Interviewer: What surface does this nanobody cover?

Designer: A patch of strands and loops on a TfoX N-terminal domain-containing protein from a Cytophagales bacterium, where aromatic and methionine side chains lie among lysines. All structures and shifts in binding here are computed, and none has been checked by measurement.

Interviewer: The target sequence is: MTSPSEVLASIAEQQPDVYKLGKTFGNPCLKLVSTNKVPVMAREASIVLKLPQETINMLLKEEGNRMYIPMTGKPMKEWLEVPDTYAHRWEALIGEATAFIQTS

The starting nanobody is: QVQLVESGGGLVQAGGSLRLSCAASGRSISRYIMGWFRQAPGKERDIVAAISPDGRNTYYADSVKGRFTISRDNAKNTVYLQMNSLKPEDTAVYYCNAELLDYRTGKLEDSWGQGTQVTVSS

A model of the two together, with the target as the first chain:
Amino acid sequence: MTSPSEVLASIAEQQPDVYKLGKTFGNPCLKLVSTNKVPVMAREASIVLKLPQETINMLLKEEGNRMYIPMTGKPMKEWLEVPDTYAHRWEALIGEATAFIQTS
Amino acid sequence: QVQLVESGGGLVQAGGSLRLSCAASGRSISRYIMGWFRQAPGKERDIVAAISPDGRNTYYADSVKGRFTISRDNAKNTVYLQMNSLKPEDTAVYYCNAELLDYRTGKLEDSWGQGTQVTVSS
Repeated sequence: MTSPSEVLASIAEQQPDVYKLGKTFGNPCLKLVSTNKVPVMAREASIVLKLPQETINMLLKEEGNRMYIPMTGKPMKEWLEVPDTYAHRWEALIGEATAFIQTS
Repeated sequence: QVQLVESGGGLVQAGGSLRLSCAASGRSISRYIMGWFRQAPGKERDIVAAISPDGRNTYYADSVKGRFTISRDNAKNTVYLQMNSLKPEDTAVYYCNAELLDYRTGKLEDSWGQGTQVTVSS
């Protein structure tokens, strides 16, 4: 099974004009080359993405998906943690997160 | 941008203590997650400790739990690392880090100091 970090690294390699690989406090992430915004971060067995609320509401109906709580201790609107049991969806979700963050 | 300058490193005997300081300038650190990282020769830079903007939440690497304490004084724009019960394996260059991820926009700011050497002799 390909790890979250490997998925992000692969995407950055395949699309270097859109993404560069970075880190947020030690966690691998994708940064948009144009804006330095972060649509997605990798954790050990999950990814955390900035997504539209409608998408989050739909995904929260599935077991294992959960709102991301950063170190600041408060859940952040529009940020969802998606475990590797749904890794087959990660590339599509990363694309949706990228589109969403560019319009924000 | 935030400029960060570490101080307080030096040579200390095993079992001893040091207090590192990180003085910030250019902007207030009150909105930033502040952290300490360390890098031993030939190794990657690893997180040691982190503290939330309001100081209420902290993180420590397992190797330092119970021995190190991170704190911040936002009025002085300064972050500290109290290091007790030092071991030779704590020998490294210690770096201060300021990170702000604006969760509303997704914009990331990330700043690093130049580091301060800590050497723990046996």

Numbering runs sequentially along each chain, without an antibody scheme. What does Glu99Asn do?

Designer: Binder Glu99, in CDR3, rests against target Thr24 and Phe25 and hydrogen-bonds to the Phe25 backbone. The mutation is predicted to stabilize the complex and is kept. Asn99 bonds to Thr24 instead, so a shorter, neutral amide may fit better.

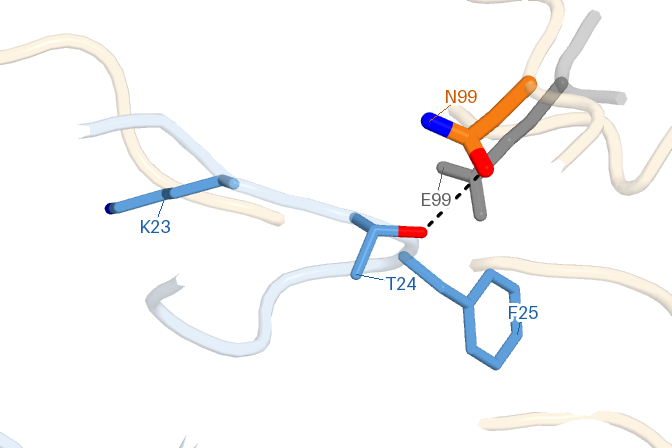
Glu99Asn, with the old side chain gray, the new one orange, and target Lys23, Thr24 and Phe25 blue. Here and below, any dashes link polar atoms that lie close in one sampled model; a bond that most other predictions lack is treated as absent in the text.

Interviewer: What about Leu101Lys, further along CDR3?

Designer: Leu101 sits against target Val38 and Met41. This design ranks far worse than the best design so far, and leucine stays. No reliable pose emerges, but burying a charge in that greasy patch is probably costly.

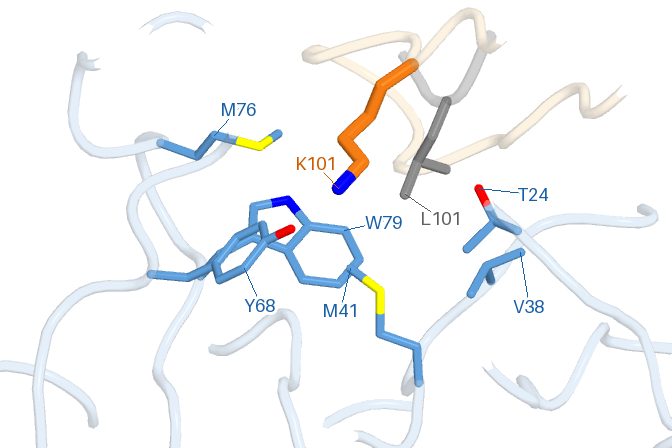
Leu101Lys near target Val38, Met41 and Trp79.

Interviewer: And Arg104Lys?

Designer: Arg104, in CDR3, hydrogen-bonds through its backbone to target Lys50. The ranking is essentially unchanged, so arginine stays. Lysine makes the same bond, which needs no particular side chain, and binder Leu108 gains contact with target Thr24.

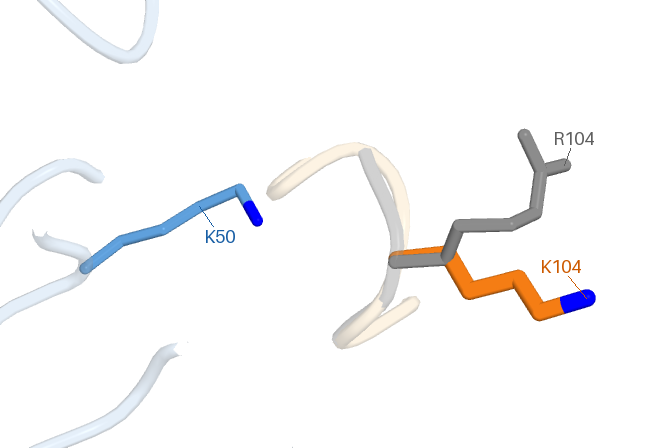
Arg104Lys beside target Lys50.

Interviewer: How does Leu101Thr fare?

Designer: It replaces the leucine touching target Val38 and Met41. The design is expected to be a weaker binder and is dropped. Its pose is uncertain, though threonine may be too short and polar for the patch.

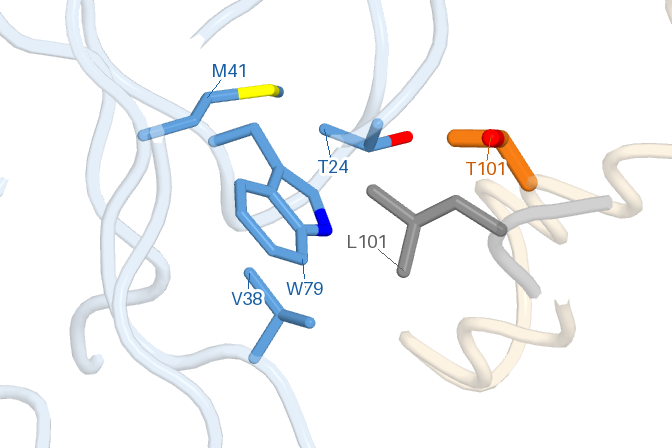
Leu101Thr laid onto the earlier pose, near target Val38, Met41 and Trp79.

Interviewer: What happens with Tyr103Glu?

Designer: Tyr103, in CDR3, lies against target Tyr68, Pro70, Met76 and Trp79, its backbone bonded to Trp79. The design ranks better and becomes the best design so far. Glu103 touches Met76 and Lys77 and hydrogen-bonds to the Lys77 backbone, while its own backbone bonds to Lys50 and Trp79. An acid plausibly suits this lysine-rich edge, although contacts also shift around CDR2 and binder Leu101.

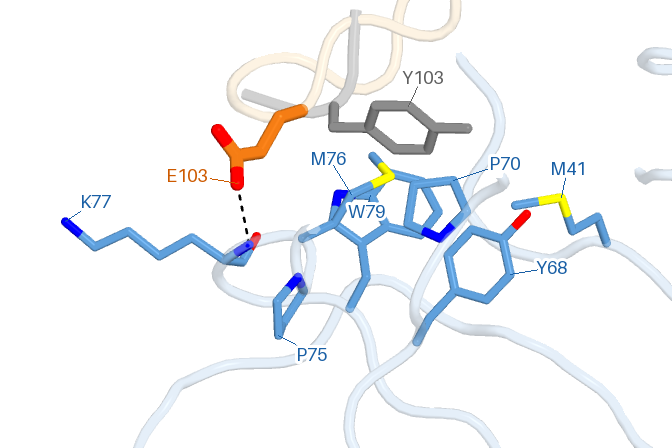
Tyr103Glu among target Tyr68, Met76, Lys77 and Trp79.

Interviewer: And Ile33Leu/Glu103Leu?

Designer: Ile33, in CDR1, contacts target Phe25 and Met71, while Glu103 holds the Lys77 backbone. The pair is predicted to destabilize the complex greatly and is discarded. No dependable pose is available. Leucine cannot make glutamate's side-chain bond, but either mutation could be responsible.

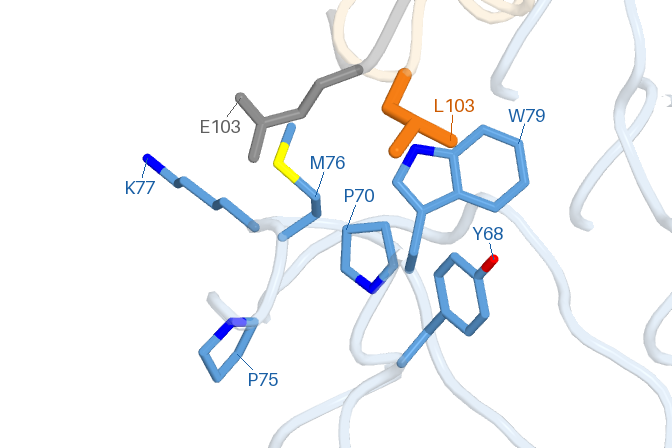
Glu103Leu near target Met76, Lys77 and Trp79.

Interviewer: What about Glu103Val alone?

Designer: It removes the glutamate lying along target Met76 and Lys77. The design ranks far worse and is dropped. Valine keeps the backbone bonds to Lys50 and Trp79 and still touches Met76, so losing the Lys77 interactions is the likely cost.

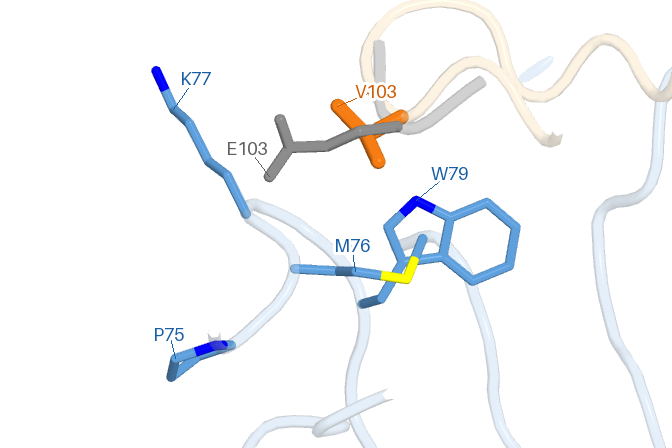
Glu103Val beside target Pro75, Met76, Lys77 and Trp79.

Interviewer: And Glu103Phe?

Designer: The same glutamate, bonded to target Lys77, gives way to a ring. This is expected to be a much weaker binder, so Glu103 stays. Phenylalanine recovers tyrosine's contacts with Tyr68, Pro70, Met76 and Trp79, which apparently cannot make up for the bonds lost to Lys50 and Lys77.

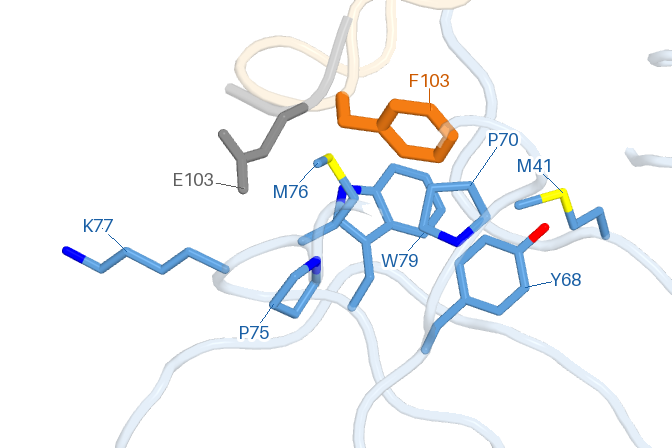
Glu103Phe among target Tyr68, Pro70, Met76 and Trp79.

Interviewer: What does Ile33Thr/Tyr59Arg do?

Designer: Ile33 touches target Phe25 and Met71, and Tyr59, in CDR2, only grazes Met71. Together the mutations are predicted to stabilize the complex, and both carry forward. Thr33 keeps isoleucine's partners, Arg59 settles against Met71, and binder Pro53 gains contact with target Thr72, though binder Asn57 loses its bond there. Closer packing around this loop may help, but neither mutation can be credited alone.

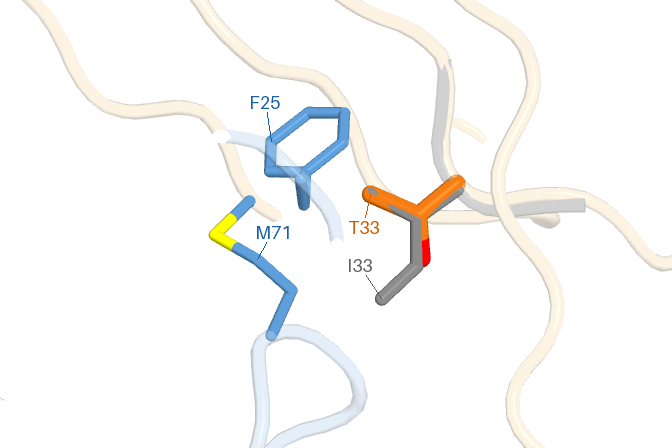
Ile33Thr beside target Phe25 and Met71.

Interviewer: How about Asp102Glu/Arg104Ala?

Designer: In CDR3, Asp102 brushes target Trp79, and the Arg104 backbone bonds to Lys50. This ranks better and is now the best design so far. Ala104 keeps that bond, Glu102 lightly touches Met76 and Trp79, and binder Asp110 gains a hydrogen bond to the target's Phe25 backbone. The local contacts explain little, though the loop may settle differently.

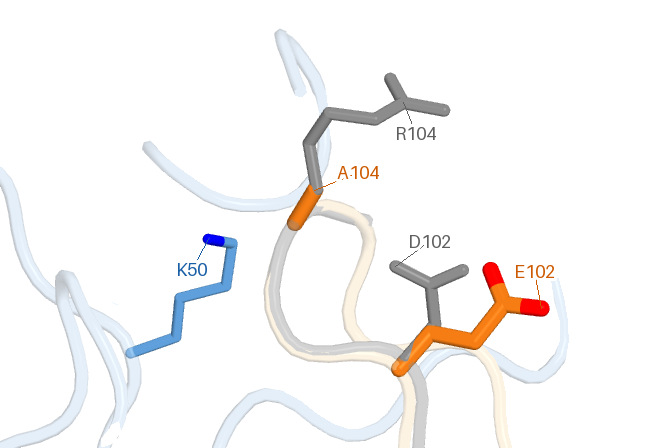
Asp102Glu/Arg104Ala with target Lys50.

Interviewer: And Glu102Trp/Gly106Asp?

Designer: Glu102 skims target Met76 and Trp79, while Gly106, also in CDR3, pairs backbone to backbone with Val38. The design ranks far worse and is set aside, with no trustworthy pose. A side chain at 106 might disrupt the pairing, or the tryptophan might crowd the loop.

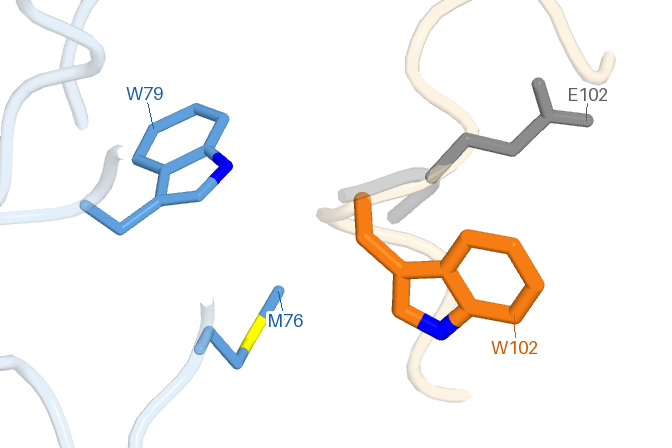
Glu102Trp near target Met76 and Trp79.

Interviewer: What of Gly106Trp/Asp110Trp?

Designer: Both CDR3 residues bond to the target's backbone, Gly106 at Val38 and Asp110 at Phe25. The pair is predicted to destabilize the complex severely and is not kept. The geometry is unresolved, but bulky rings could obstruct either bond.

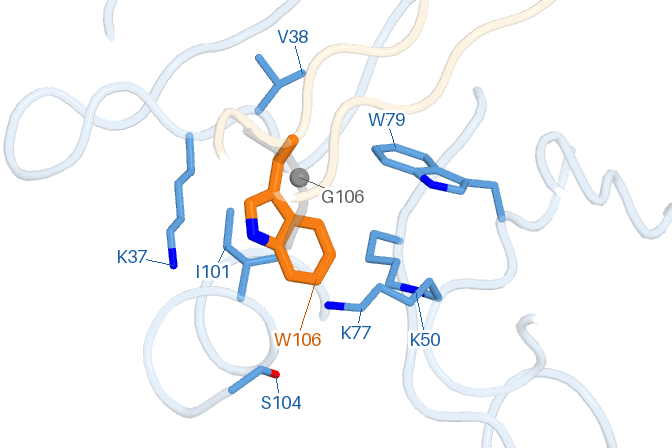
Gly106Trp near target Lys37, Val38, Lys50 and Trp79.

Interviewer: How does Asn97Gly/Leu101Phe compare?

Designer: Asn97, at the start of CDR3, rests on target Phe25, and Leu101 now contacts Met41 and Trp79. A much weaker binder is expected, so neither mutation stays. Gly97 hardly reaches Phe25, Phe101 shifts to Tyr68 and Met76, and binder Ile47 loses Phe25. A new salt bridge from binder Glu44 to target Lys23 seems not to offset the disturbed packing.

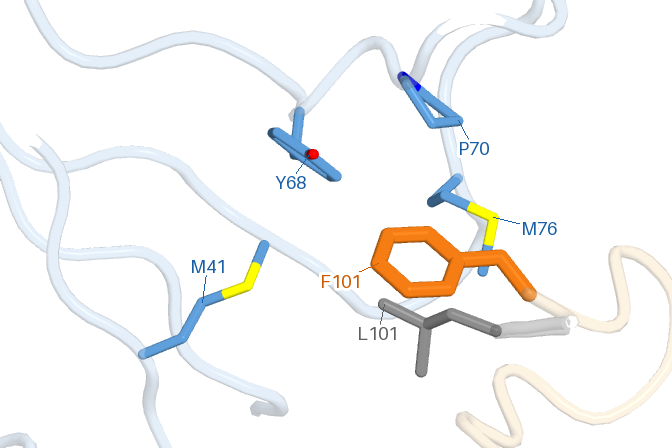
Leu101Phe, with the old binder laid onto the new pose, near target Met41, Tyr68 and Met76.

Interviewer: And Arg59Ala/Asp110Leu?

Designer: Arg59 lies on target Met71, near the like charge of target Arg43, and Asp110 bonds to the Phe25 backbone. The design ranks far worse and is dropped. Ala59 scarcely touches Met71, Leu110 merely grazes Lys23, and other binder contacts with Met71 and Phe25 disappear. Those losses probably outweigh any relief of repulsion.

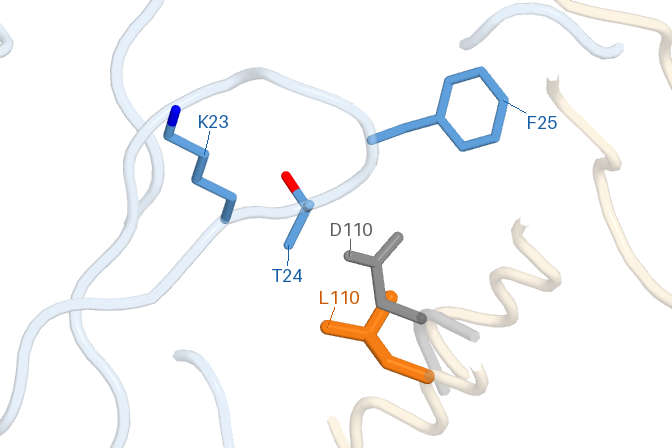
Asp110Leu beside target Lys23, Thr24 and Phe25.

Interviewer: What about Asn99Lys/Leu108Tyr?

Designer: Asn99 bonds to target Thr24 and touches Phe25, while Leu108, in CDR3, sits against Thr24 and Val38. The mutations are predicted to destabilize the complex greatly and are discarded. Without a reliable pose, crowding around Thr24 is only a guess.

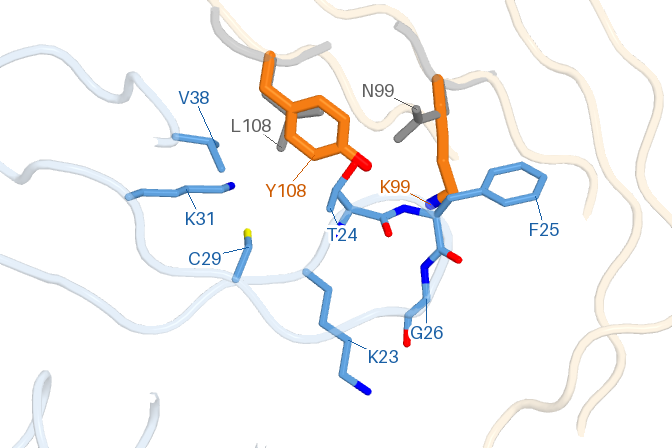
Asn99Lys/Leu108Tyr laid onto the earlier pose, near target Thr24, Phe25 and Val38.

Interviewer: What does Glu103Asp do?

Designer: It shortens the acid that contacts target Met76 and Lys77. The design ranks far worse, so glutamate remains. Aspartate preserves those contacts and even adds hydrogen bonds to Trp79 and the backbone of target Glu78. However, its charge sits close to that of Glu78, and repulsion may outweigh the extra bonds.

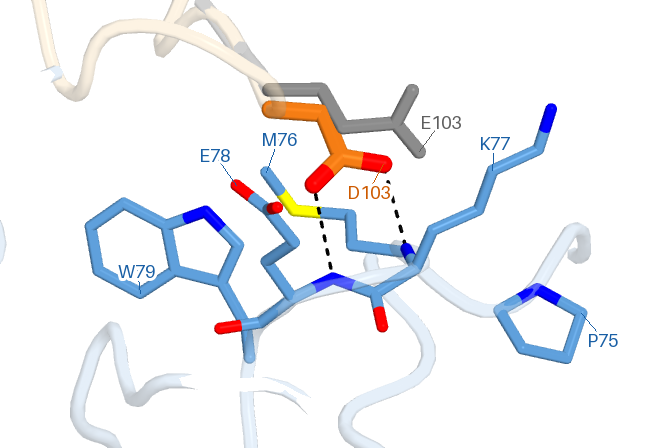
Glu103Asp among target Met76, Lys77, Glu78 and Trp79.

Interviewer: And Asn57Glu/Asn99Gly?

Designer: Asn57, in CDR2, bonds to the target's Met71 backbone, and Asn99 engages Thr24 and Phe25. This is expected to be a far weaker binder and is not kept. Glu57 only brushes Met71, Gly99 has no lasting contact, and binder Asn97 and Asp110 both lose Phe25. Removing either amide could loosen its neighbors.

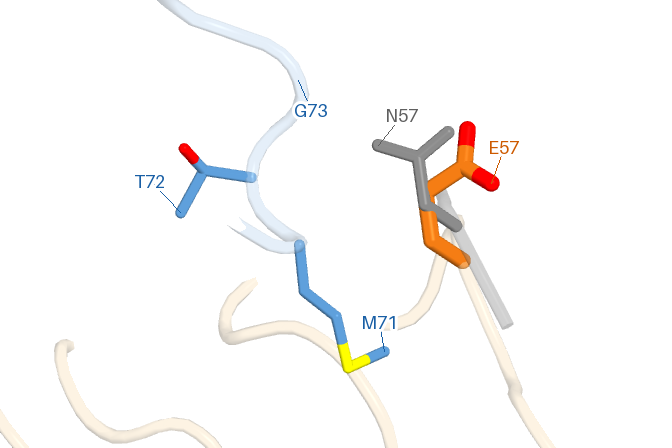
Asn57Glu beside target Met71, Thr72 and Gly73.

Interviewer: How about Met34Trp/Leu101Phe?

Designer: Met34, in CDR1, has only marginal contact with target Phe25, while Leu101 rests on Met41 and Trp79. The design ranks far worse and is dropped, its pose uncertain. Tryptophan might strain the nanobody's core, or phenylalanine might fit leucine's space poorly.

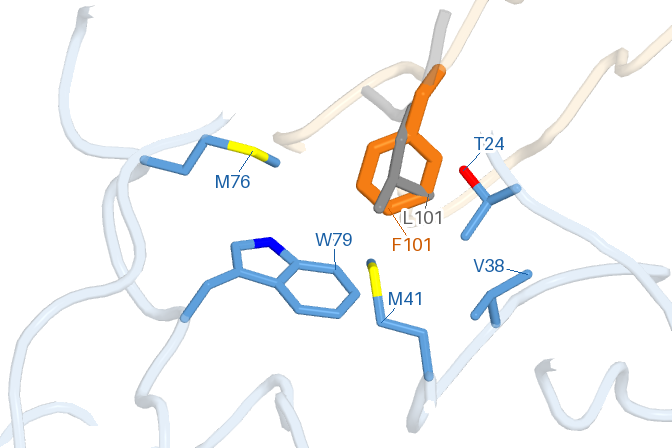
Leu101Phe near target Val38, Met41 and Trp79.

Interviewer: And Arg59Lys/Ala104Arg?

Designer: Arg59 contacts target Met71 near Arg43, and the Ala104 backbone bonds to Lys50. The pair is predicted to stabilize the complex and is kept. Lys59 still touches Met71 without the close approach to Arg43, and Arg104 retains the backbone bond, though binder Leu101 loses Met41. Reduced repulsion is plausible, but the two effects cannot be separated.

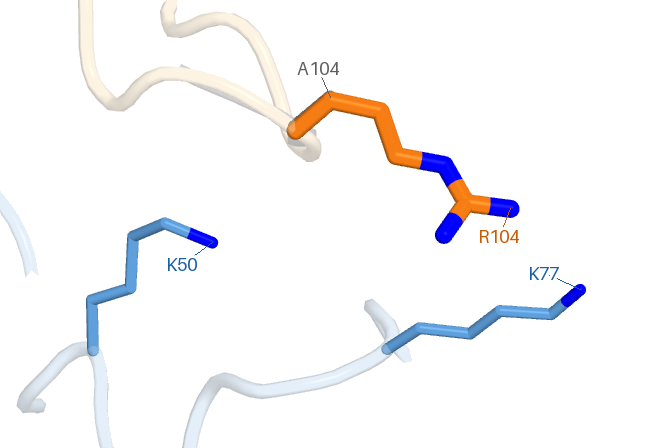
Ala104Arg beside target Lys50 and Lys77.

Interviewer: Which design is best overall?

Designer: That one, which carries Ile33Thr/Tyr59Lys/Glu99Asn/Asp102Glu/Tyr103Glu. It ranks far better than the start, and its interface is predicted with confidence.

Its sequence is: QVQLVESGGGLVQAGGSLRLSCAASGRSISRYTMGWFRQAPGKERDIVAAISPDGRNTKYADSVKGRFTISRDNAKNTVYLQMNSLKPEDTAVYYCNANLLEERTGKLEDSWGQGTQVTVSS

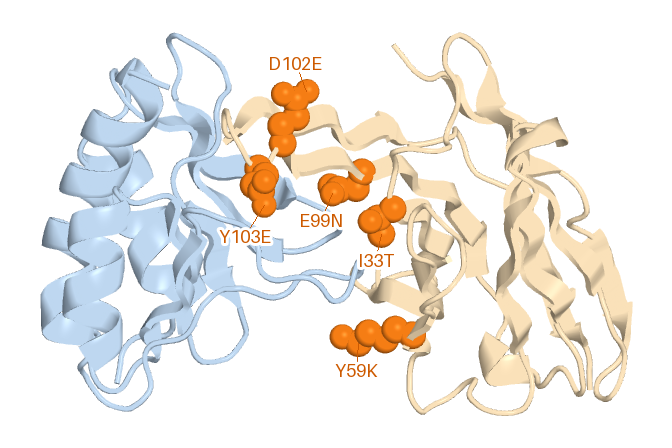
The final complex, with the target pale blue, the binder pale orange, and side chains that differ from the start as orange spheres.

Interviewer: So what does this target want from a binder?

Designer: The predictions favor close packing around target Phe25 and Met71. Binder Thr33 and Ala50 touch both, framework Phe37 and Ile47 join Asn97 around Phe25, and Ser52 and Lys59 cover Met71. Position 59 seems to suit a long side chain that keeps its charge clear of target Arg43.

They also favor compact hydrogen-bonding residues around that packing: binder Asn57 for the Met71 and Thr72 backbone, Asn99 for Thr24, and Asp110 for the Phe25 backbone. Leucines at 101 and 108 cover the hydrophobic surface near target Val38, and glutamate at 103 reaches Lys77 while staying clear of Glu78. The binder backbone at 103, 104 and 106 fastens CDR3 to target Lys50, Trp79 and Val38, with position 104 accepting arginine, lysine or alanine.

The predictions disfavor lysine or threonine at 101, and hydrophobic residues or the shorter acid at 103. They also argue against adding bulk at 101 or 106 and stripping side chains around Phe25 and Met71, although that evidence comes only from paired mutations.